# Antibody substitutions against an EthD domain-containing protein

Target, an EthD domain-containing protein from Actinomycetes: MSEPNSAKPGVFLVRAEVRDDLRDDFDHWYETDHLPLVIKTLGATSGRRYWSVTNPGVHFAEYEFDDLDSLVEVVGSPRLQPLLDEFDSRWPDGVVRTREILEAAGAGR

Starting antibody Fv, numbered sequentially along each chain: VH: QVQLQESGPGLVAPSQSLSITCTVSGFSLTDYDVNWVRQPPGKGLEWLGMIDTEGDAAYNSALKSRLSISKDNSKSQVFLKMNSLHTDDTARYYCARQLKRGYDYWGQGTTLTVSS VL: DIVLTQSPASLSASVGETVTITCRASGNVNKYLAWYQQKQGKSPQLLVYSASNLADGVPSRFSGSGSGTQYSLKINSLQPEDFGSYYCQHSIMRPPTFGGGTKLEIK

Here is the predicted structure of the unmutated complex.
């Protein structure tokens, strides 16, 4: 049942702090345009998004990959850059983000 | 016999532009990514960017506004351009072939001196 | 950006000694780490990729190890041709940064 470390699933996690006056437009754009685009462009198996309850204005997007090597390869490749450019063009100010690469460590249930 | 060789202008004045050509042999640019790395005199290595097999480039974000990487597969050449040169850009410039998660072949490098 | 800190910055050792060079990452690089040797006046040469895999043609006296944020390059039975500088590099994310280097001098 154990998998090699490099064969474990990975998650690309994007945290964004969104200025209050931009939230509705950001929410709609992310759902209709950005989430599908990132999934397709990076080859993610799925994507989910969240608004933080305890930190208003904070948005999270999770993009799942079957293995960590595939995730690391694609986010290090030029394929990420058009997504960064499209985001920065659409939100030139009022949104600050950070990114993380996560390795699956376990699951419940 | 995999080889990479850089050629460039050597000496350039500040505010001008740099163009360096990496000529490769023994492999196809359609099969391997190529990376650019520089090394200031007596200092360490700094990644500048890369170009993949499809011809798409990625850049060090600190330098992105000044960098352009392109290639010509038929000539086996990769090009590095850098605008608005500053004396801090004085360094030896390398191109390197990527194998998995390492750079297995490097050119000999070409020295750029930015001086007035 | 992930910062790689190498220790020591320099060291001297005699032929036949065993030396260890370390690379500490400011964030988890999850074994996406390579080691390079650069002899004076020459280009870097790949020694180790993926933390512990020796590149083709690299003598077995070289070995890489580590996980998470801590990595090491070990050179057993140091030879005269081993002097020079050693650099680690991660490839977990962009930019794939290098460590500051370790200069190895033979006594």
């Amino acid at each position: 049942m154990s998998e090699p470390n490099s064969a474990k699933p990975g998650v690309f996690l994007v945290r964004a702090e969104v200025r209050d006056d931009l939230r509705d437009d950001f929410d709609h754009w992310y759902e209709t345009d950005h989430l599908p685009l990132v999934i397709k462009t990076l080859g993610a198996t799925s994507g989910r998004r969240y608004w933080s309850v305890t930190n208003p204005g904070v948005h999270f997007a999770e993009y799942e990959f079957d293995d960590l090597d595939s995730l690391v390869e694609v986010v290090g490749s030029p394929r990420l850059q058009p997504l960064l450019d499209e985001f920065d063009s659409r939100w030139p100010d009022g949104v600050v983000r950070t990114r993380e690469i996560l390795e699956a460590a376990g699951a419940g249930r | 016999q995999v080889q990479l060789q850089e050629s460039g202008p050597g000496l350039v004045a500040p505010s001008q532009s740099l163009s360096i050509t990496c000529t490769v042999s023994g492999f196809s640019l359609t099969d391997y990514d190529v990376n650019w790395v520089r090394q200031p005199p007596g200092k360490g290595l700094e990644w500048l960017g890369m170009i993949d097999t499809e011809g798409d480039a990625a850049y060090n974000s600190a330098l992105k506004s000044r960098l352009s990487i392109s290639k010509d597969n038929s000539k086996s050449q990769v090009f590095l351009k850098m605008n608005s040169l500053h004396t801090d850009d004085t360094a030896r410039y390398y191109c390197a072939r990527q194998l998995k998660r390492g750079y297995d072949y490097w050119g000999q490098g070409t020295t750029l001196t930015v001086s007035s | 950006d992930i910062v790689l800190t190498q220790s020591p910055a320099s060291l001297s050792a005699s032929v036949g000694e065993t030396v260890t060079i370390t690379c500490r990452a400011s964030g988890n690089v999850n074994k996406y780490l390579a080691w390079y040797q650069q002899k004076q006046g020459k280009s870097p040469q790949l020694l180790v990729y993926s933390a512990s895999n020796l590149a083709d043609g690299v003598p077995s006296r070289f070995s890489g190890s580590g996980s998470g944020t801590q990595y090491s390059l070990k050179i057993n039975s140091l030879q005269p041709e081993d002097f020079g500088s050693y650099y680690c590099q991660h490839s977990i994310m962009r930019p794939p940064t290098f460590g500051g280097g370790t200069k190895l001098e033979i006594k």

Every structure and binding outcome here was computed, not measured.

## H:Arg101→Pro + L:Tyr32→Arg

These heavy-chain (H:) and light-chain (L:) substitutions were predicted to impair binding relative to the starting design, which remained the reference. Proline gave up H:Arg101's packing against Glu73 (unprefixed residues are the target's). L:Arg32 still touched Val72 and traded a hydrogen bond to Asp69 for a salt bridge, while H:Lys100 paired with Glu73. The new charge pairs may not have offset losing an aromatic ring and constraining CDR-H3.

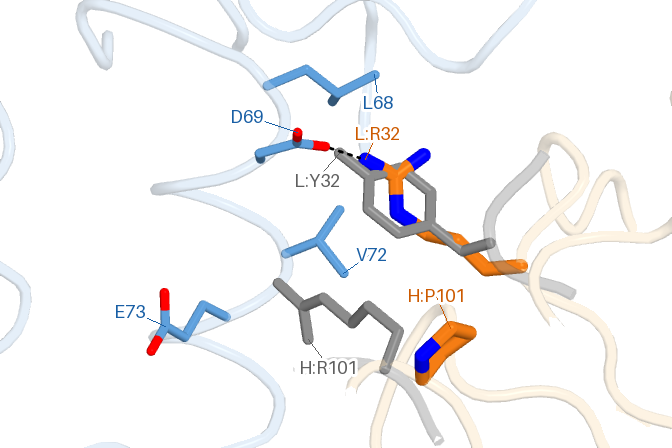
L:Tyr32→Arg + H:Arg101→Pro near Asp69, Val72 and Glu73, with old side chains gray, new ones orange and target residues blue. Only one of the repeated predictions is pictured each time, with dashes for its possible hydrogen bonds; some don't hold up in repeat predictions, and the text doesn't count them.

## H:Ala58→Leu + L:Arg94→Ile

This variant was computed to be favorable and became the reference. In CDR-H2, alanine had reached only Pro78, whereas leucine covered Gly76, Ser77, Pro78 and Gln81. In CDR-L3, isoleucine exchanged arginine's hydrogen bonds to Gln81 and the Ser77 backbone for packing against Leu80. H:Tyr59 also engaged Gln81, and L:Asn30 met Leu68. Broader nonpolar burial plausibly outweighed the lost hydrogen bonds.

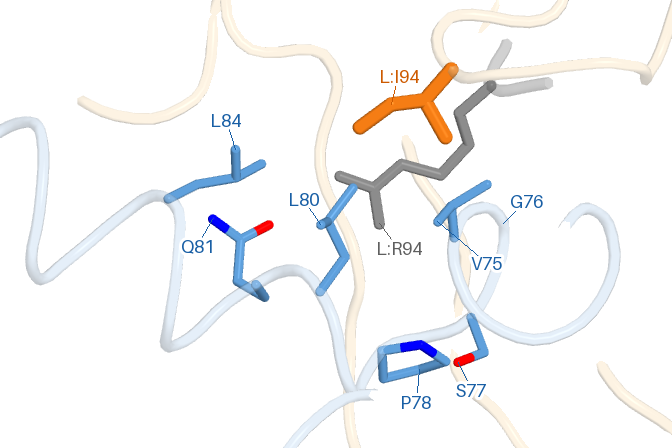
L:Arg94→Ile beside Ser77, Leu80 and Gln81.

## L:Asn30→Lys + L:Tyr32→Trp

Predicted to improve binding, this CDR-L1 pair was carried forward. Lysine kept the Leu68 contact and added a salt bridge to Glu103. Tryptophan lost tyrosine's hydrogen bond to Asp69 but spread its larger ring across Leu68, Asp69 and Val72, while L:Lys31 paired with Asp69. A broad ring next to positive charges seemed to suit this hydrophobic patch with acidic edges.

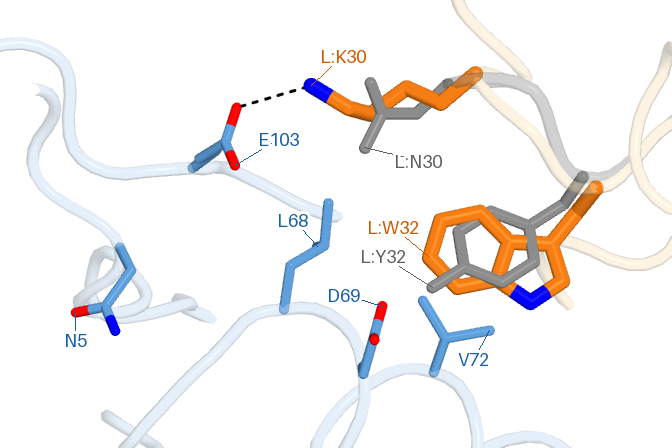
L:Asn30→Lys + L:Tyr32→Trp with Leu68, Asp69, Val72 and Glu103.

## H:Asp52→Asn + H:Asp56→Glu

By the model, this variant was less likely to bind, and the reference stood. Both new residues lay against Pro78, as the aspartates had. Elsewhere, L:Lys31 lost Asp69 and L:Trp32 lost Leu68, suggesting that even conservative CDR-H2 changes could shift the light chain's fit.

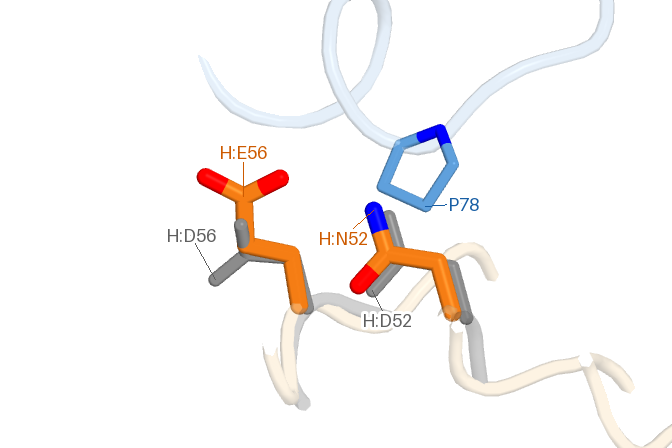
H:Asp52→Asn + H:Asp56→Glu around Pro78.

## H:Met50→Val + L:Met93→Glu

The pair was predicted to be very harmful and was dropped. H:Met50 had touched Pro78, and L:Met93 had rested on Arg99 and Ile101, but the variant could not be placed reliably on the target. Shortening one methionine and putting a charge near Ile101 may have undermined both patches.

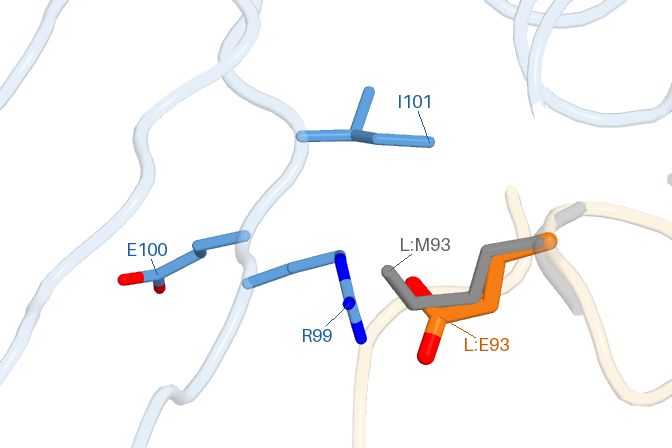
L:Met93→Glu, overlaid on the reference pose, near Arg99 and Ile101.

## H:Asp56→Leu + H:Tyr59→Val

Computed to be strongly unfavorable, this variant was set aside. Leucine retained the Pro78 contact. Valine preserved the backbone hydrogen bond to Gln81 but lost tyrosine's packing there. That loss may have mattered more than the contacts gained between H:Lys64 and Asp88 and between L:Ile94 and Gly76.

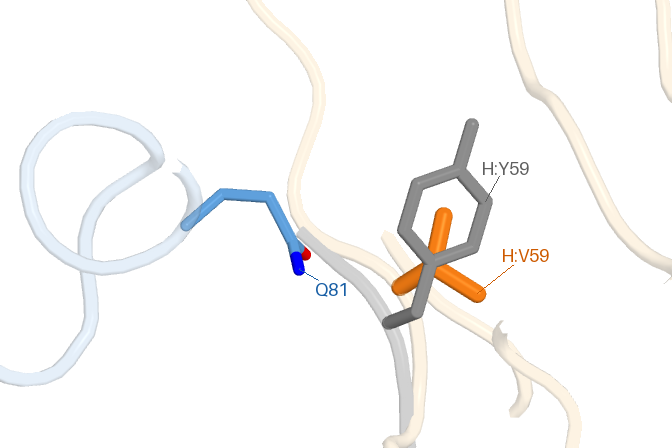
H:Tyr59→Val next to Gln81.

## H:Asp52→Leu + L:Ile92→Val

These substitutions made binding far less likely in the model and were not kept. H:Asp52 had contacted Pro78 and L:Ile92 had contacted Val72; afterward, no dependable binding arrangement emerged. Removing a polar group from CDR-H2 or trimming the cover over Val72 could have been responsible.

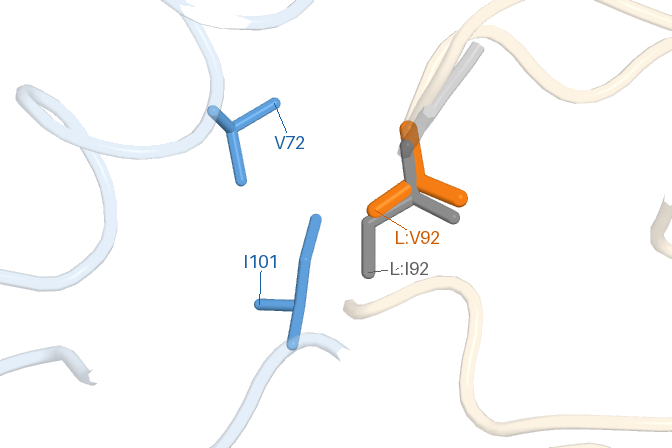
L:Ile92→Val, superimposed on the reference pose, with Val72 and Ile101.

## L:Ile92→Met + L:Ile94→Leu

Binding was predicted to be greatly impaired, so both isoleucines stayed. Methionine held Val72 and also reached Ile101, but leucine only grazed Val75, Leu80 and Leu84, where isoleucine had sat against Leu80. The salt bridge from L:Lys31 to Asp69 also disappeared. Side-chain shape apparently mattered beyond hydrophobicity alone.

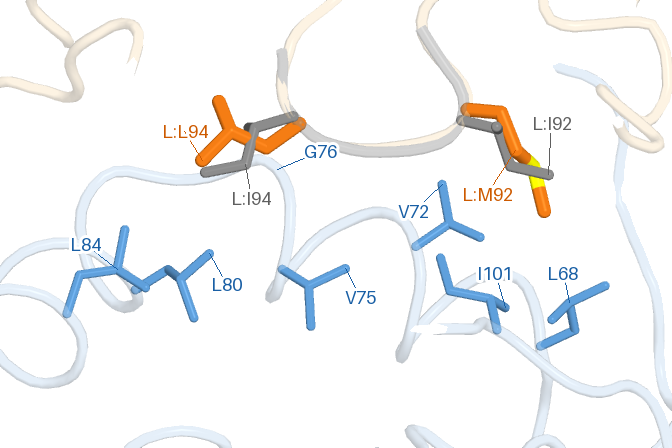
L:Ile92→Met + L:Ile94→Leu among Val72, Val75, Leu80, Leu84 and Ile101.

## H:Asp56→Leu + H:Leu58→Ala

This combination was predicted to be harmful and left the reference unchanged. H:Leu56 touched Arg79 as well as Pro78, while alanine kept Pro78 and Gln81 but surrendered Gly76 and Ser77. L:Met93 also lost Arg99. New contacts from H:Arg101 and L:Ile92 seemingly did not compensate.

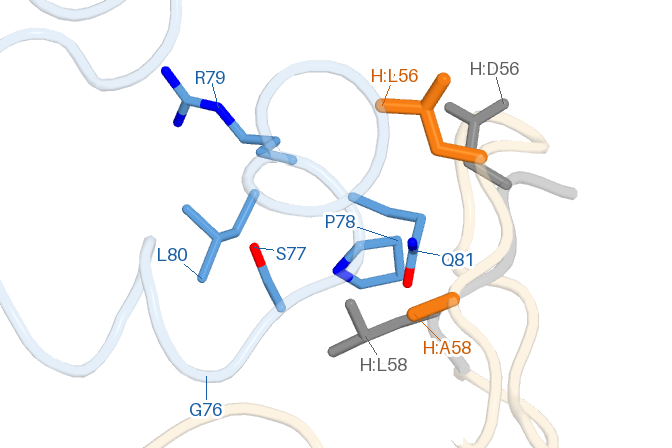
H:Asp56→Leu + H:Leu58→Ala along Gly76 through Gln81.

## H:Asp56→Phe + H:Tyr59→Arg

The computed effect was strongly unfavorable, and neither substitution was retained. Phenylalanine still met Pro78. Arginine kept the backbone hydrogen bond to Gln81 and gained a salt bridge to Asp85, but lacked tyrosine's packing against Gln81. Either that loss or a hydrophobic replacement for H:Asp56 might explain the result.

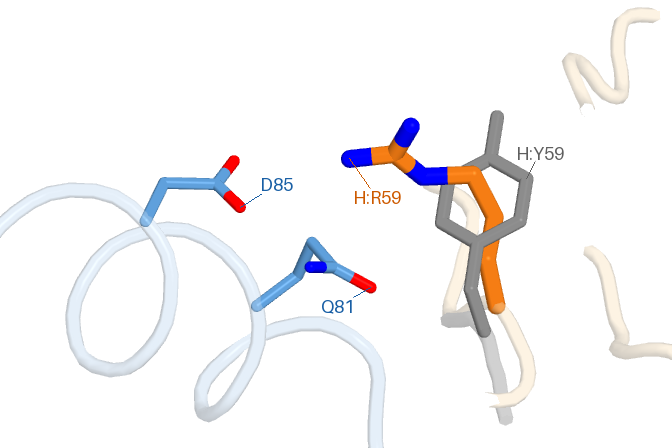
H:Tyr59→Arg with Gln81 and Asp85.

## H:Arg101→His + L:Lys30→Arg

Much less likely to bind by the model, this variant was discarded. Neither H:Arg101 nor its replacement held a persistent target contact. L:Arg30 stayed on Leu68 but switched its salt bridge from Glu103 to Asp69, and L:Trp32 lost Leu68. The placement of the positive charge may therefore have mattered.

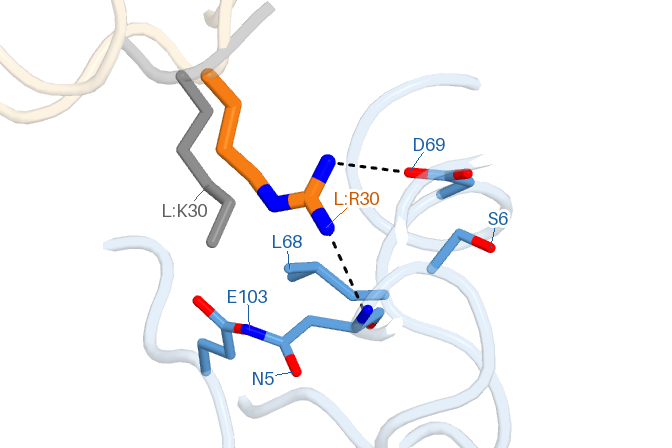
L:Lys30→Arg near Leu68, Asp69 and Glu103.

## H:Leu58→His + H:Arg101→Gly

This pair was predicted to impair binding severely, and the reference held. The modelled complex was too uncertain to assign contacts. Histidine may have fitted poorly where leucine had covered Gly76 through Pro78 and Gln81. Although H:Arg101 had no stable partner, glycine could have loosened CDR-H3.

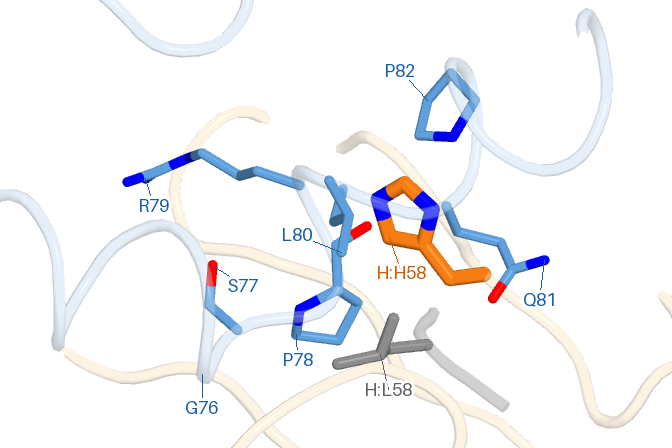
H:Leu58→His, placed on the reference pose, beside Gly76 through Pro82.

## H:Gly102→Ser + L:Leu33→Phe

Together these were predicted to be helpful, giving a new reference. Neither position consistently touched the target before or after, so direct contacts did not explain the gain. An effect on loop support was possible.

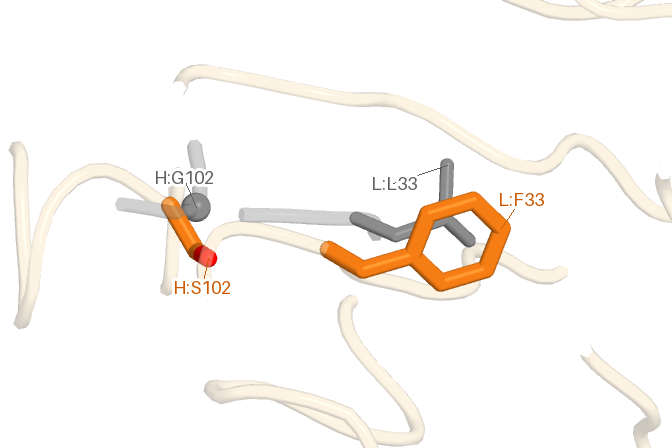
H:Gly102→Ser + L:Leu33→Phe, with no target residue near enough to show.

## L:Trp32→Tyr + L:Ile94→Gln

The variant was computed to be unfavorable and was not adopted. Tyrosine kept Leu68 and Val72 and replaced packing against Asp69 with a hydrogen bond. Glutamine left Leu80 and merely brushed Val75, while Val72 lost L:Ile92 and gained H:Arg101. Reduced nonpolar packing from CDR-L3 was a plausible cause.

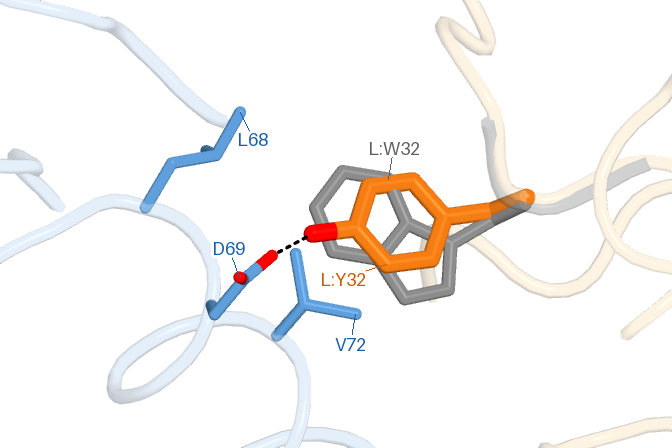
L:Trp32→Tyr against Leu68, Asp69 and Val72.

## H:Leu58→Ala + L:Trp32→Tyr

Restoring these two starting residues was predicted to be very harmful, so the reference remained. Alanine reached only Pro78, and tyrosine hydrogen-bonded to Asp69 but lost Leu68. H:Tyr59's packing against Gln81 and L:Lys31's salt bridge also vanished. Shrinking two broad contacts probably outweighed the gains by H:Arg101 at Val72 and L:Ile92 at Ile101.

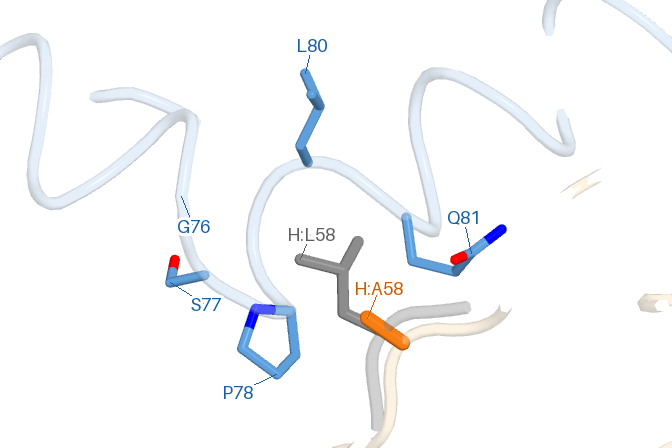
H:Leu58→Ala facing Gly76, Ser77, Pro78 and Gln81.

## The final design and what the target favors

The best design combined H:Ala58→Leu + H:Gly102→Ser + L:Asn30→Lys + L:Tyr32→Trp + L:Leu33→Phe + L:Arg94→Ile. By the model, it was far more likely to bind than the start, and its interface was confidently predicted.

Final sequence: VH: QVQLQESGPGLVAPSQSLSITCTVSGFSLTDYDVNWVRQPPGKGLEWLGMIDTEGDALYNSALKSRLSISKDNSKSQVFLKMNSLHTDDTARYYCARQLKRSYDYWGQGTTLTVSS VL: DIVLTQSPASLSASVGETVTITCRASGNVKKWFAWYQQKQGKSPQLLVYSASNLADGVPSRFSGSGSGTQYSLKINSLQPEDFGSYYCQHSIMIPPTFGGGTKLEIK

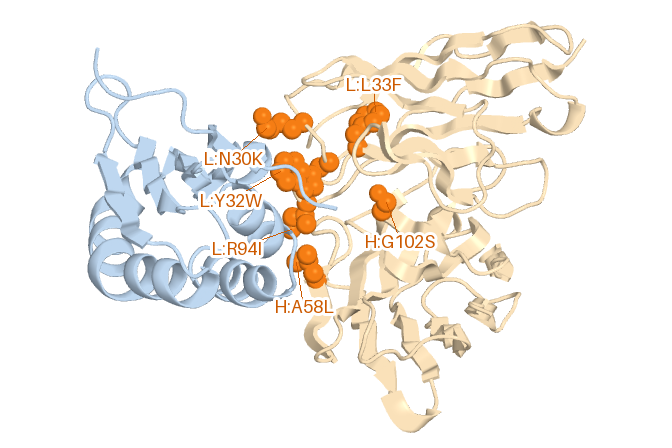
The final complex, with the target pale blue, the binder pale orange and substituted side chains as orange spheres.

Substitutions came in pairs, so individual preferences remained inferences. The predictions favored well-fitted nonpolar side chains: H:Leu58 over Gly76 through Pro78 and Gln81, L:Ile94 on Leu80, L:Trp32 across Leu68 and Val72, L:Ile92 on Val72, and L:Met93 on Arg99 and Ile101. They also favored keeping H:Met50, H:Asp52 and H:Asp56 around Pro78, and aromatic H:Tyr59 against Gln81.

Positive residues met the target's acids in the final model: L:Lys30 with Glu103, L:Lys31 with Asp69, H:Lys64 with Asp85 and, less consistently across designs, H:Arg101 with Glu73. The predictions disfavored shrinking or reshaping the nonpolar anchors, making them polar, replacing the CDR-H2 aspartates, and trading aromatic packing for an extra salt bridge.